# Nanobody mutations against the growth inhibitor PemK

The target is the growth inhibitor PemK from Rhodospirillales.

Target sequence: MPGFEVWDLLKVPFPYTNRPVRQHRPALVVRVVQSAGAPDLLWVLMVTSSSHRRWADDIDIDDFRAAGLPAPSMVRTAKIATIEAADAQRIGTLPAEHREAVMQVVAVLSSSLRDGCPPGQ

Starting nanobody, numbered sequentially along the chain: DVQLVESGGGLVHPGGSLRLSCAASGRTRITKTSGWFRQAPGKDREFVAAIRWNDGDTYYADSVQGRFTISRDNDKNSVYLQMNSLKPEDTAVYYCAAAYVYRLSTNELWYYYWGRGTQVTVSS

Backbone model:
């Protein structure tokens, strides 16, 4: 059975609360975690419509149709979540032209956390 | 890919002015901020100024505030650094840089694309 891969765009339940109604949000896979005897986990960055207020570290998705998205969208690199792969449905893939940007931002954010020094504002 | 080419460097007397240009080509819409960094001999590269393409907001290092002005021309995909009241300590190679994000960062790690640099020498 094919699993999810890094750069897949997913539809995921959100928020993860006990509310009776859940909405689905687009999300981008940045890591797949597979363990024997445990559910597959995905590390995702949330994706949001470009109509929402932009955050400083958002990455625009210029060709949203090629990505499988219905509207202009942004990868919200500051919103990381872990989800079970069973909760997700693949809707597309991030175009190659944006992958380097996402990787670079994630690397900078991870380095700042590991080094204990936040990036400048 | 984005390519950045600096120009406008040279030799100038203290108190003089220079205008640096940075022409961007390629997939320029993927970069949201641009900046200038400089590196003097034997020193680390340091932040000079940054500008955000969409709204023109700017940020400057304390050492250049009031003397340098960063600007952009969206139609020419170019960023400029007007340097006035130049001092010998402004002598450096000046680099144009561009980032994927909207953050006006002083930390060079946020900038992915870099030009080769242009030499500015301030001397009597």
């Amino acid at each position: 059975m094919p699993g999810f891969e890094v750069w897949d765009l997913l539809k995921v339940p959100f928020p993860y609360t006990n509310r009776p109604v859940r909405q689905h949000r687009p999300a981008l896979v940045v890591r797949v975690v597979q363990s024997a005897g445990a559910p597959d986990l995905l590390w995702v960055l949330m994706v949001t419509s470009s109509s929402h207020r932009r955050w400083a570290d958002d990455i625009d998705i210029d060709d949203f149709r090629a990505a499988g998205l219905p509207a202009p969208s942004m990868v919200r690199t500051a919103k990381i979540a872990t989800i079970e792969a069973a909760d997700a449905q693949r809707i597309g893939t991030l175009p190659a032209e944006h992958r380097e940007a996402v990787m670079q931002v994630v690397a900078v954010l991870s380095s700042s956390l590991r080094d204990g020094c936040p990036p400048g504002q | 890919d984005v390519q950045l080419v600096e120009s406008g460097g040279g030799l100038v007397h203290p108190g003089g002015s220079l205008r640096l240009s940075c022409a961007a080509s390629g997939r320029t819409r993927i970069t949201k901020t641009s900046g200038w960094f400089r590196q003097a001999p034997g020193k680390d590269r340091e932040f000079v100024a940054a500008i955000r393409w969409n709204d023109g907001d700017t940020y400057y290092a304390d050492s250049v505030q009031g003397r340098f002005t960063i600007s952009r021309d969206n139609d020419k995909n170019s960023v400029y650094l007007q340097m006035n009241s130049l001092k010998p300590e402004d002598t450096a190679v000046y680099y144009c840089a561009a980032a994927y994000v909207y953050r006006l960062s002083t930390n060079e790690l946020w900038y992915y694309y870099w030009g080769r640099g242009t030499q500015v020498t301030v001397s009597s």

All structures and effects described here are computed rather than measured, and real binding may differ.

## 1. Arg27→Tyr and Leu104→Asn

The starting sequence is the first working design. Its Arg27, in CDR1, rests against the target's Glu97, while its Leu104, in CDR3, only grazes the target's Gln121. With Tyr and Asn in their places, predicted affinity falls sharply. The mutant cannot be placed reliably on PemK, so contacts do not reveal which mutation matters, and neither is kept.

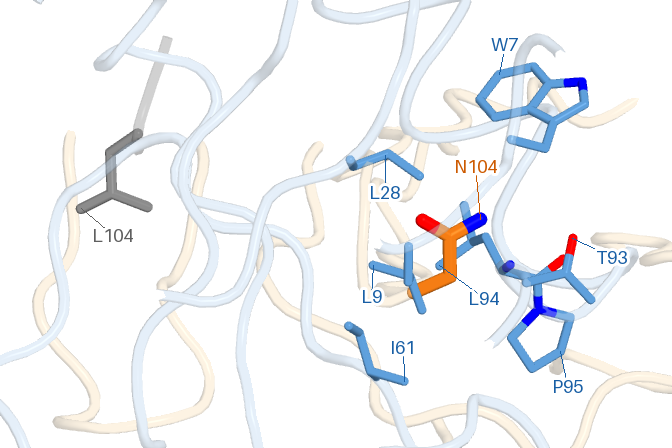
Leu104→Asn laid onto the working design's pose, with the old side chain gray, the new one orange and target residues, including Trp7, Leu9 and Leu28, blue. These views use one predicted model apiece and draw its polar contacts as dashes; the description keeps to bonds found in a majority of the models.

## 2. Arg29→Ser and Ser105→Gly

The binder's Arg29, in CDR1, forms a salt bridge with the target's Asp62, and its Ser105, in CDR3, brushes the target's Gly120. Shortening both is expected to reduce affinity. The binding mode becomes uncertain, perhaps because serine cannot supply the charge that complements Asp62, although glycine may also loosen the loop. The working design stands.

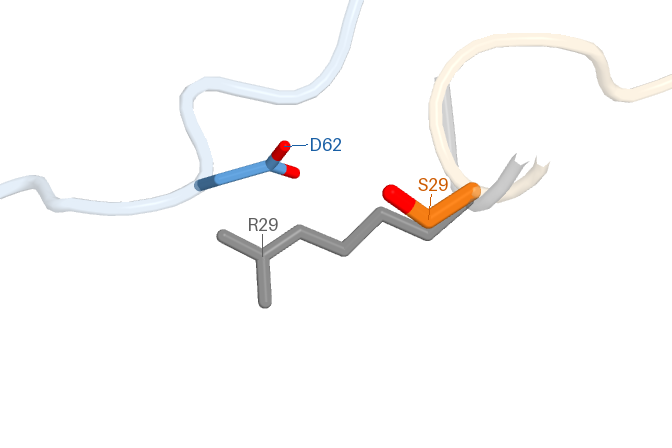
Arg29→Ser beside the target's Asp62.

## 3. Arg27→His and Tyr102→Ser

The binder's Arg27 touches the target's Glu97. Its Tyr102, in CDR3, lies against the target's Arg54 and Ala56, hydrogen bonds to Arg54 and Asp60, and pairs backbone to backbone with Ala56. The His and Ser mutant is expected to be a weaker binder and is set aside. No dependable pose emerges, but serine is probably too small to cover the target loop as an aromatic ring does.

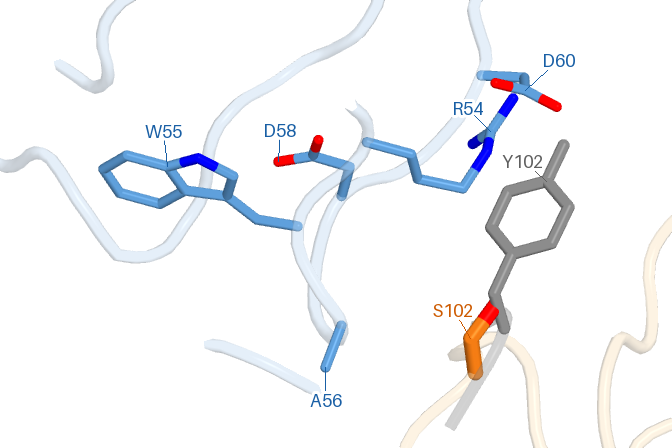
Tyr102→Ser with the target's Arg54, Ala56 and Asp60.

## 4. Tyr100→Phe and Leu109→Ile

In CDR3, Tyr100 sits against the target's Ala101, and the binder's Leu109 makes a backbone hydrogen bond to the target's Gln104. Predicted affinity rises with Phe and Ile, and this mutant becomes the working design.

Phe100 now contacts the target's Glu100 and Gln104 as well as Ala101. Ile109 keeps the backbone bond and adds contact with the target's Val108. Closer nonpolar packing along this helix is a likely explanation, though the gain cannot be divided between the mutations.

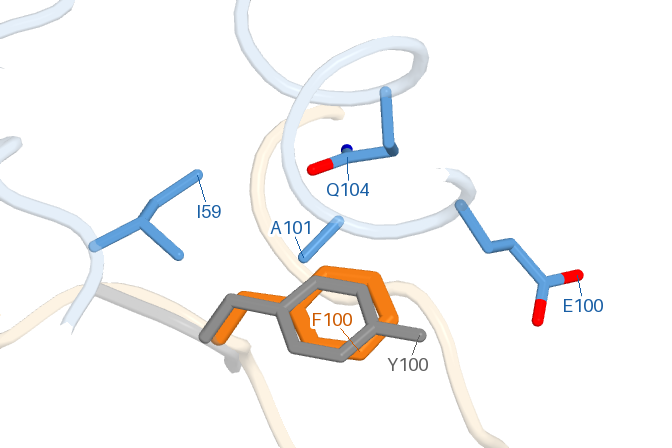
Tyr100→Phe with the target's Glu100, Ala101 and Gln104.

## 5. Tyr102→Asn and Tyr112→Phe

The binder's Tyr102 engages the target's Arg54, Ala56 and Asp60. Its Tyr112, also in CDR3, hydrogen bonds to the target's Glu100 and leans on Glu100 and Gln104. Replacing them with Asn and Phe is expected to reduce affinity greatly, and both tyrosines stay. The pose is unresolved, but the mutant lacks the ring at 102 and the hydroxyl at 112, which may weaken its hold on both loop and helix.

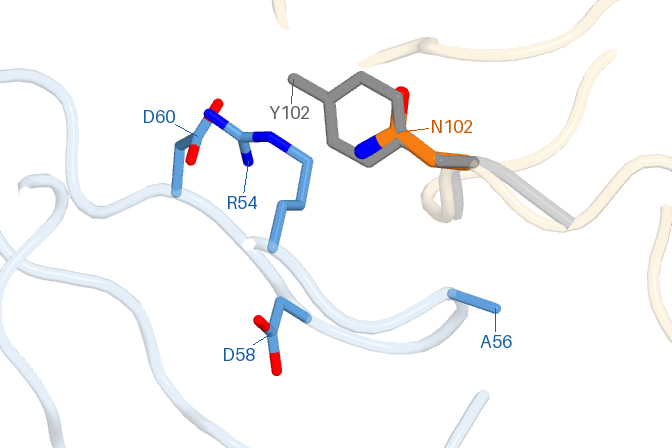
Tyr102→Asn with the target's Arg54, Ala56 and Asp60.

## 6. Tyr102→Asn and Arg103→Glu

Next to Tyr102 and its contacts on the target loop, the binder's Arg103 pairs its backbone with the target's Ala56 and forms a salt bridge with Asp57. The Asn and Glu mutant is expected to be a much weaker binder and is discarded. Its placement is unreliable. Besides the loss of the ring, glutamate would bring a negative charge to an acidic loop, where repulsion is plausible.

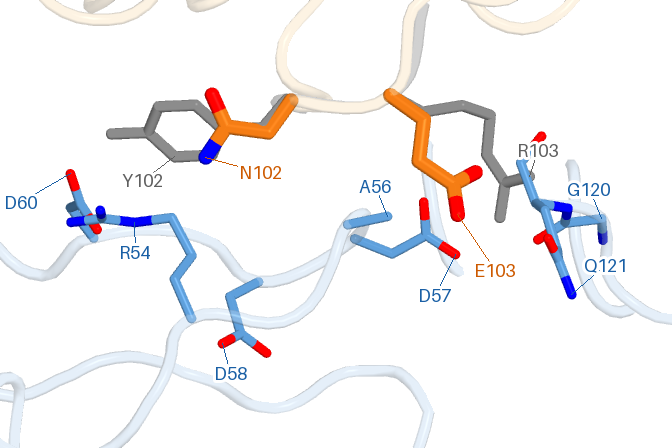
Arg103→Glu and Tyr102→Asn laid onto the working design's pose, near the target's Arg54, Ala56, Asp57 and Asp60.

## 7. Arg29→Leu and Trp110→Gln

The binder's Arg29 is paired with the target's Asp62. Its Trp110, in CDR3, spans the target's Asp57, Val105, Val108 and Leu109. With Leu and Gln, predicted affinity falls, so neither is retained.

Leu29 has no consistent partner, and Gln110 only skims the target's Gln104 and Val108. The binder's Arg103 gains contact with Ala56, but this apparently cannot offset a lost salt bridge and the exchange of a broad ring for a polar side chain on a hydrophobic patch.

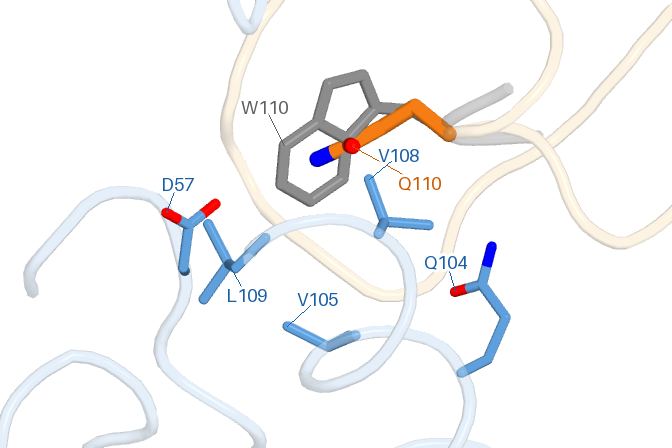
Trp110→Gln with the target's Asp57, Gln104, Val105, Val108 and Leu109.

## 8. Arg103→Tyr and Tyr112→His

The binder's Arg103 bridges to the target's Asp57, and its Tyr112 hydrogen bonds to the target's Glu100. Predicted affinity falls steeply with Tyr and His, leaving the working design unchanged. No convincing complex is found. Tyrosine cannot form the salt bridge, and the shorter histidine may not reach Glu100, so either could contribute.

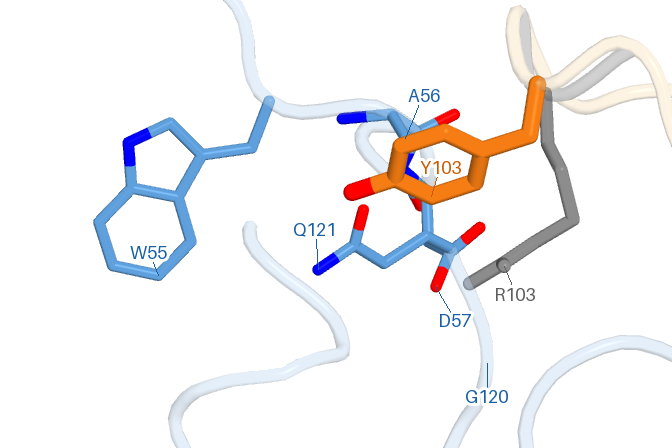
Arg103→Tyr laid onto the working design's pose, near the target's Ala56, Asp57 and Gly120.

## 9. Arg27→Leu and Arg103→Lys

In the working design, Arg27 touches the target's Glu97 and hydrogen bonds to its backbone, while Arg103 holds the target's Ala56 and Asp57. The Leu and Lys mutant is expected to be a far weaker binder and is dropped.

It has no well-defined pose, even though lysine preserves the charge. Position 103 may need the reach and flat hydrogen-bonding group of arginine, but the loss of polar contact at 27 could also be responsible.

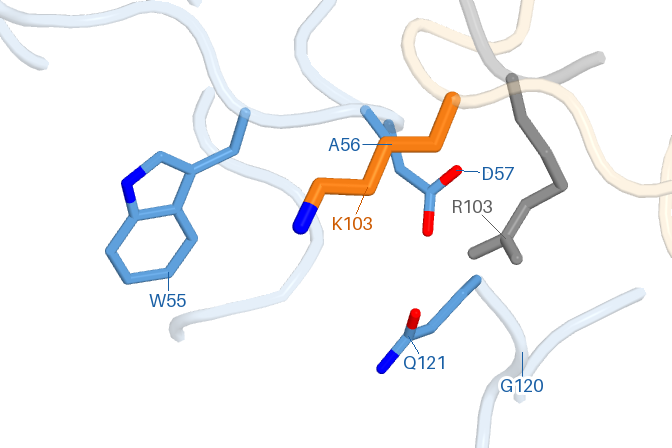
Arg103→Lys laid onto the working design's pose, near the target's Ala56, Asp57 and Gly120.

## 10. Phe100→His and Tyr113→Ala

The binder's Phe100 lies along the target's Glu100, Ala101 and Gln104, whereas its Tyr113, in CDR3, has no persistent target contact. Introducing His and Ala is expected to reduce affinity substantially, and neither is adopted. With the pose in doubt, the cause remains open: histidine may be too polar for the surface around Ala101, or Tyr113 may support the shape of CDR3.

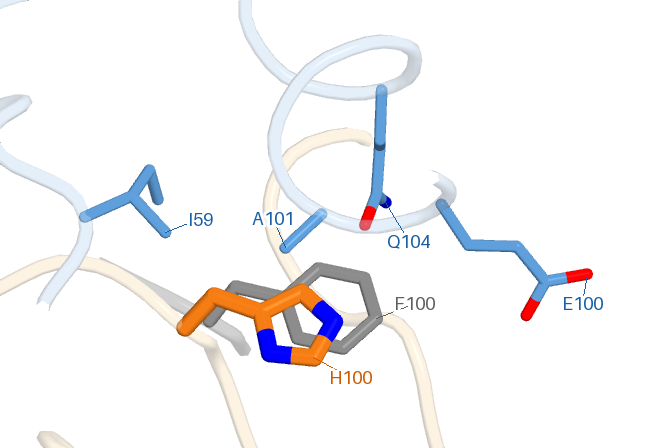
Phe100→His with the target's Glu100, Ala101 and Gln104.

## 11. Arg103→Asn and Ile109→Tyr

The binder's Arg103 forms the Asp57 salt bridge, and its Ile109 meets the target's Gln104 and Val108. Asn and Tyr bring a large fall in predicted affinity and are not carried forward. The mutant does not settle into a reliable pose. Asparagine is too short and uncharged to replace the salt bridge, and a rigid ring at 109 may fit poorly against the helix.

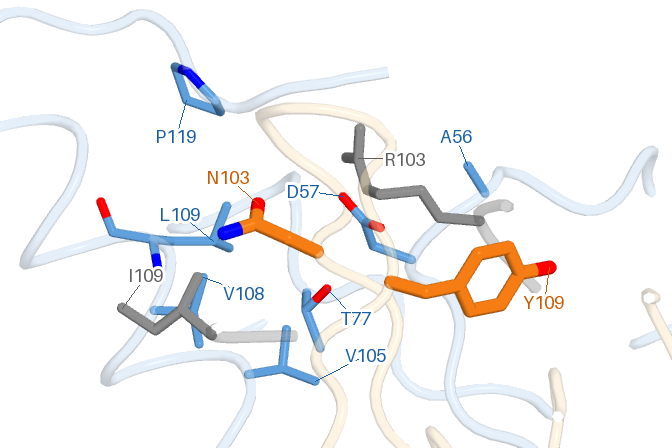
Ile109→Tyr and Arg103→Asn laid onto the working design's pose, near the target's Asp57, Val105, Val108 and Leu109.

## 12. Arg29→Ser and Val101→Ile

The binder's Arg29 pairs with the target's Asp62, and its Val101, in CDR3, nestles against the target's Asp57 and Val105. This mutant is expected to be a weaker binder, so the working design remains.

Ser29 makes a hydrogen bond to Asp62 in place of the salt bridge, and Ile101 keeps Asp57 but loses Val105. Elsewhere, the binder's Lys32 gains packing with Asp60 and its Trp110 a backbone hydrogen bond to Gln104. The lost charge and poorer fit probably outweigh these additions.

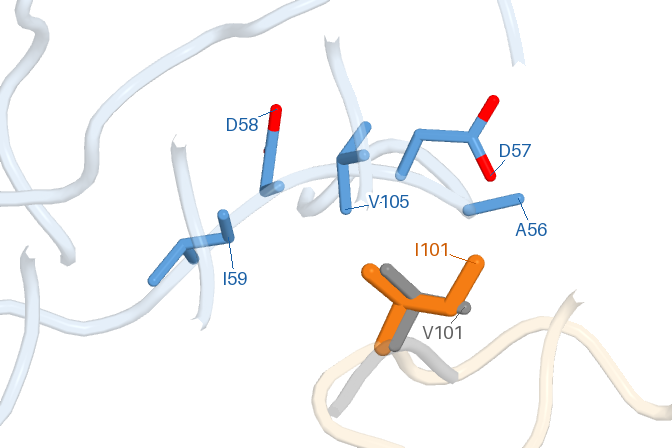
Val101→Ile with the target's Asp57, Ile59 and Val105.

## 13. Trp110→Leu and Tyr112→Lys

The binder's Trp110 covers the target's Asp57, Val105, Val108 and Leu109, and its Tyr112 contacts the target's Glu100 and Gln104. Changing them to Leu and Lys is expected to reduce affinity, and both aromatics are retained.

Leu110 reaches only Val108, while Lys112 forms a salt bridge with Glu100 but leaves Gln104. The binder's Tyr102 and Arg103 gain contacts on the target loop, yet its Arg27 and Phe100 lose packing with Glu97 and Gln104, respectively. The new ion pair seems insufficient to repay the lost surface.

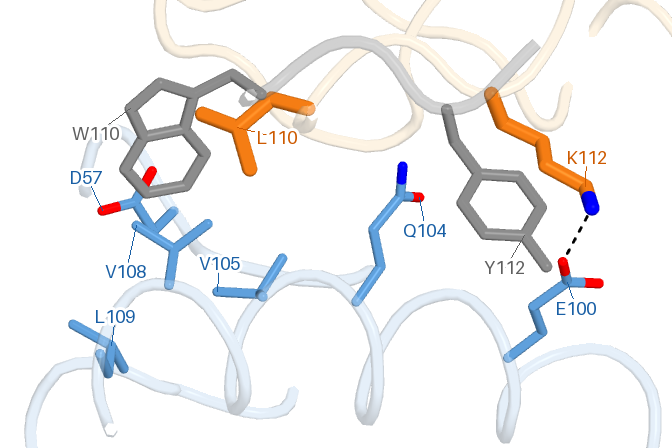
Trp110→Leu and Tyr112→Lys with the target's Glu100, Gln104, Val105, Val108 and Leu109.

## 14. Ile109→Leu and Tyr112→Lys

The binder's Ile109 contacts the target's Gln104 and Val108, and its Tyr112 bonds to the target's Glu100. Restoring the original leucine alongside Lys112 lowers predicted affinity, and the mutant is set aside.

Leu109 keeps the backbone bond but loses Val108. Lys112 bridges to Glu100 and still touches Gln104, and the binder's Trp110 and Tyr113 add hydrogen bonds to the helix. However, Trp110 loses the target's Leu109, and Arg27 its packing with Glu97. Here too, added polar contacts appear not to compensate for lost packing.

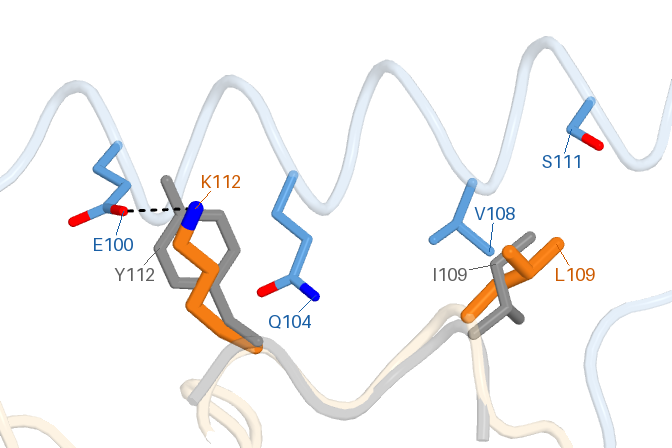
Tyr112→Lys and Ile109→Leu with the target's Glu100, Gln104 and Val108.

## 15. Thr106→Gly and Ile109→Arg

The binder's Thr106, in CDR3, has no lasting target contact, and its Ile109 touches the target's Gln104 and Val108. Gly and Arg are expected to enhance affinity, and both enter the working design.

Arg109 preserves the backbone bond to Gln104 and extends along the target helix, hydrogen bonding to Ser111 and forming a salt bridge with Asp115. The binder's Tyr102 also regains its hydrogen bond to Arg54. Arginine's length and charge plausibly explain the gain, though Gly106, which makes no steady contact, may help the loop adjust.

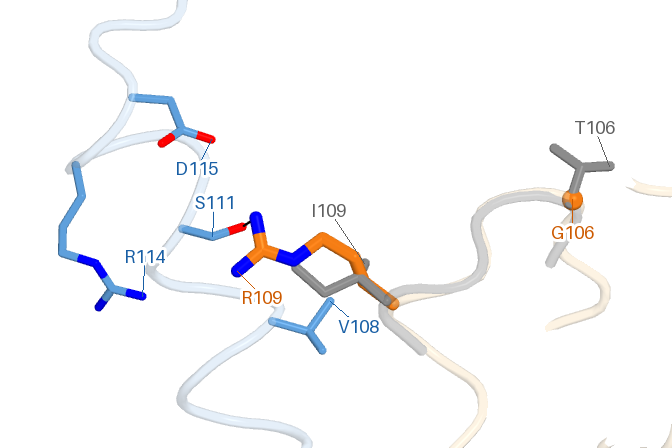
Ile109→Arg and Thr106→Gly with the target's Val108, Ser111 and Asp115.

## 16. Arg29→His and Tyr102→Lys

The binder's Arg29 bridges to the target's Asp62, and its Tyr102 engages the target's Arg54, Ala56 and Asp60. With His and Lys, the design is expected to be a weaker binder, and neither mutation is kept.

His29 makes only glancing contact with Asp62. Lys102 retains the backbone pairing with Ala56 but gives up the ring's packing and places a positive charge near Arg54, which is probably unfavorable.

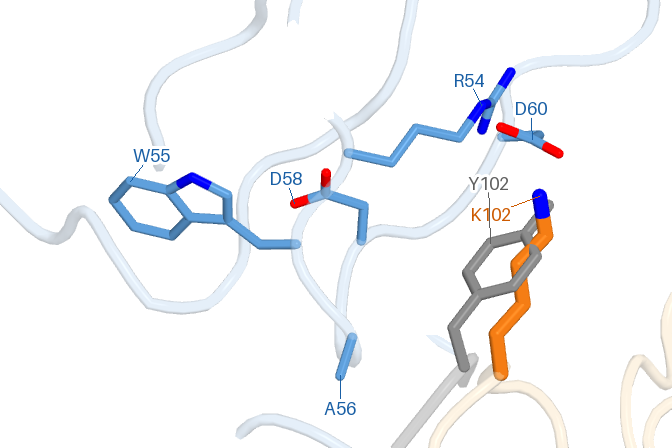
Tyr102→Lys with the target's Arg54, Ala56 and Asp60.

## 17. Arg27→Tyr and Tyr102→Trp

The binder's Arg27 rests on the target's Glu97, while its Tyr102 lies against Arg54 and Ala56 and hydrogen bonds to Arg54 and Asp60. Predicted affinity rises with Tyr and Trp, giving a new working design.

Tyr27 keeps Glu97 and adds a hydrogen bond to the target's Asp62, and the binder's Arg103 now touches Gly120. Trp102 preserves the packing and backbone pairing without tyrosine's other hydrogen bonds, suggesting that aromatic surface matters more here than the hydroxyl. Neither mutation is isolated, and Tyr27 also appeared in mutant 1, so its effect may depend on the accompanying changes.

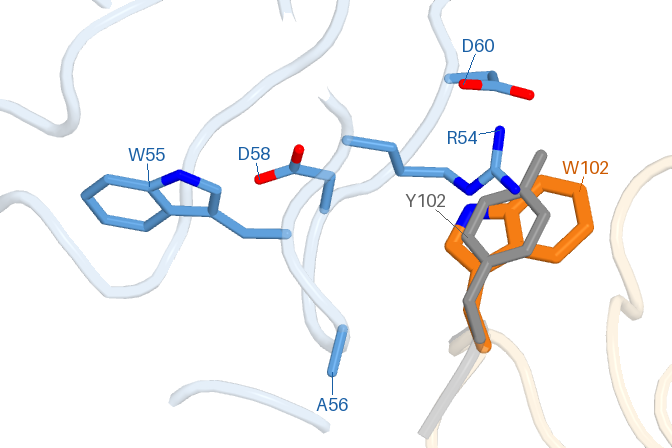
Tyr102→Trp with the target's Arg54, Ala56 and Asp60.

## 18. Arg109→Tyr and Tyr112→His

The binder's Arg109 runs along the target's Gln104, Val108, Ser111, Ser112 and Asp115, and its Tyr112 bonds to the target's Glu100. Tyr and His are expected to reduce affinity severely, so the working design is unchanged. No trustworthy pose results. Losing the Asp115 salt bridge while shortening the side chain facing Glu100 may release CDR3 from the helix.

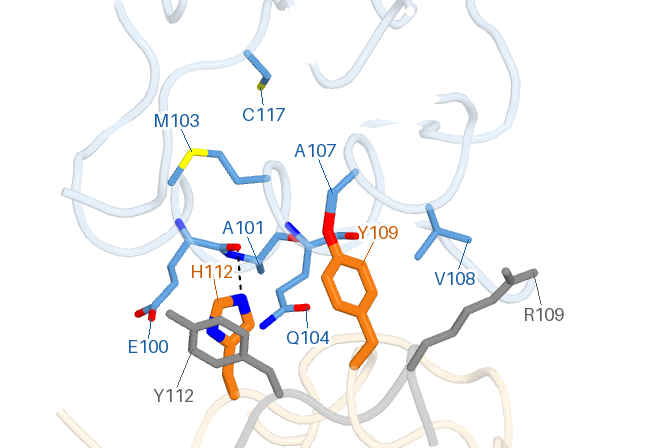
Arg109→Tyr and Tyr112→His with the target's Glu100, Gln104 and Val108.

## The final design

Mutant 17 is the best design overall, differing from the start by Arg27→Tyr, Tyr100→Phe, Tyr102→Trp, Thr106→Gly and Leu109→Arg. It is expected to be a much stronger binder than the starting nanobody, although its modelled interface is only moderately confident.

Final sequence: DVQLVESGGGLVHPGGSLRLSCAASGYTRITKTSGWFRQAPGKDREFVAAIRWNDGDTYYADSVQGRFTISRDNDKNSVYLQMNSLKPEDTAVYYCAAAFVWRLSGNERWYYYWGRGTQVTVSS

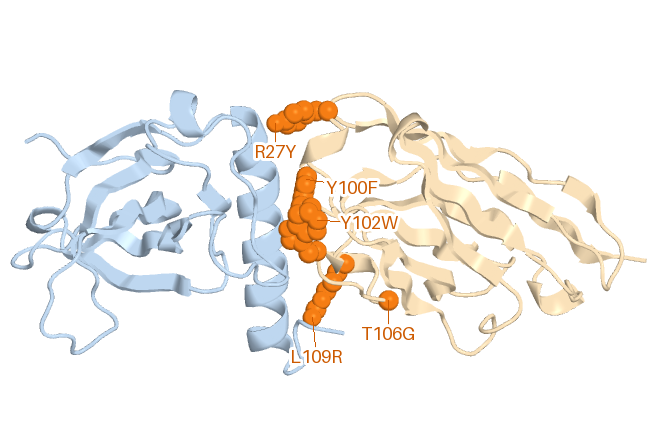
The final complex, with the target pale blue, the binder pale orange and side chains that differ from the start as orange spheres.

## What PemK wants from a binder

Because mutations come in pairs, preferences at single positions remain inferences. On the target loop from Arg54 to Asp62, the predictions favor a large aromatic at binder position 102, lying against Arg54 and Ala56, followed by Arg103, which pairs with Ala56 and Asp57. Val101 fits between Asp57 and the target's Val105. From CDR1, Lys32 bridges to Asp60, while Tyr27 and Arg29 meet Asp62.

On the target helix, they favor Phe100 against Ala101 and Gln104, Trp110 over the hydrophobic Val108 and Leu109, and Tyr112 hydrogen bonded to Glu100. A long, positive side chain at binder position 109, here arginine accompanied by Gly106, reaches the target's Ser111, Ser112 and Asp115.

The predictions disfavor small or charged residues at binder position 102, smaller side chains at 110, tyrosine at 109 and histidine at 100. Every mutant that replaces Arg29, Arg103 or Tyr112 has lower predicted affinity, even when Arg103 becomes lysine. Added charge appears most useful where it reaches a new acidic partner without displacing an aromatic ring.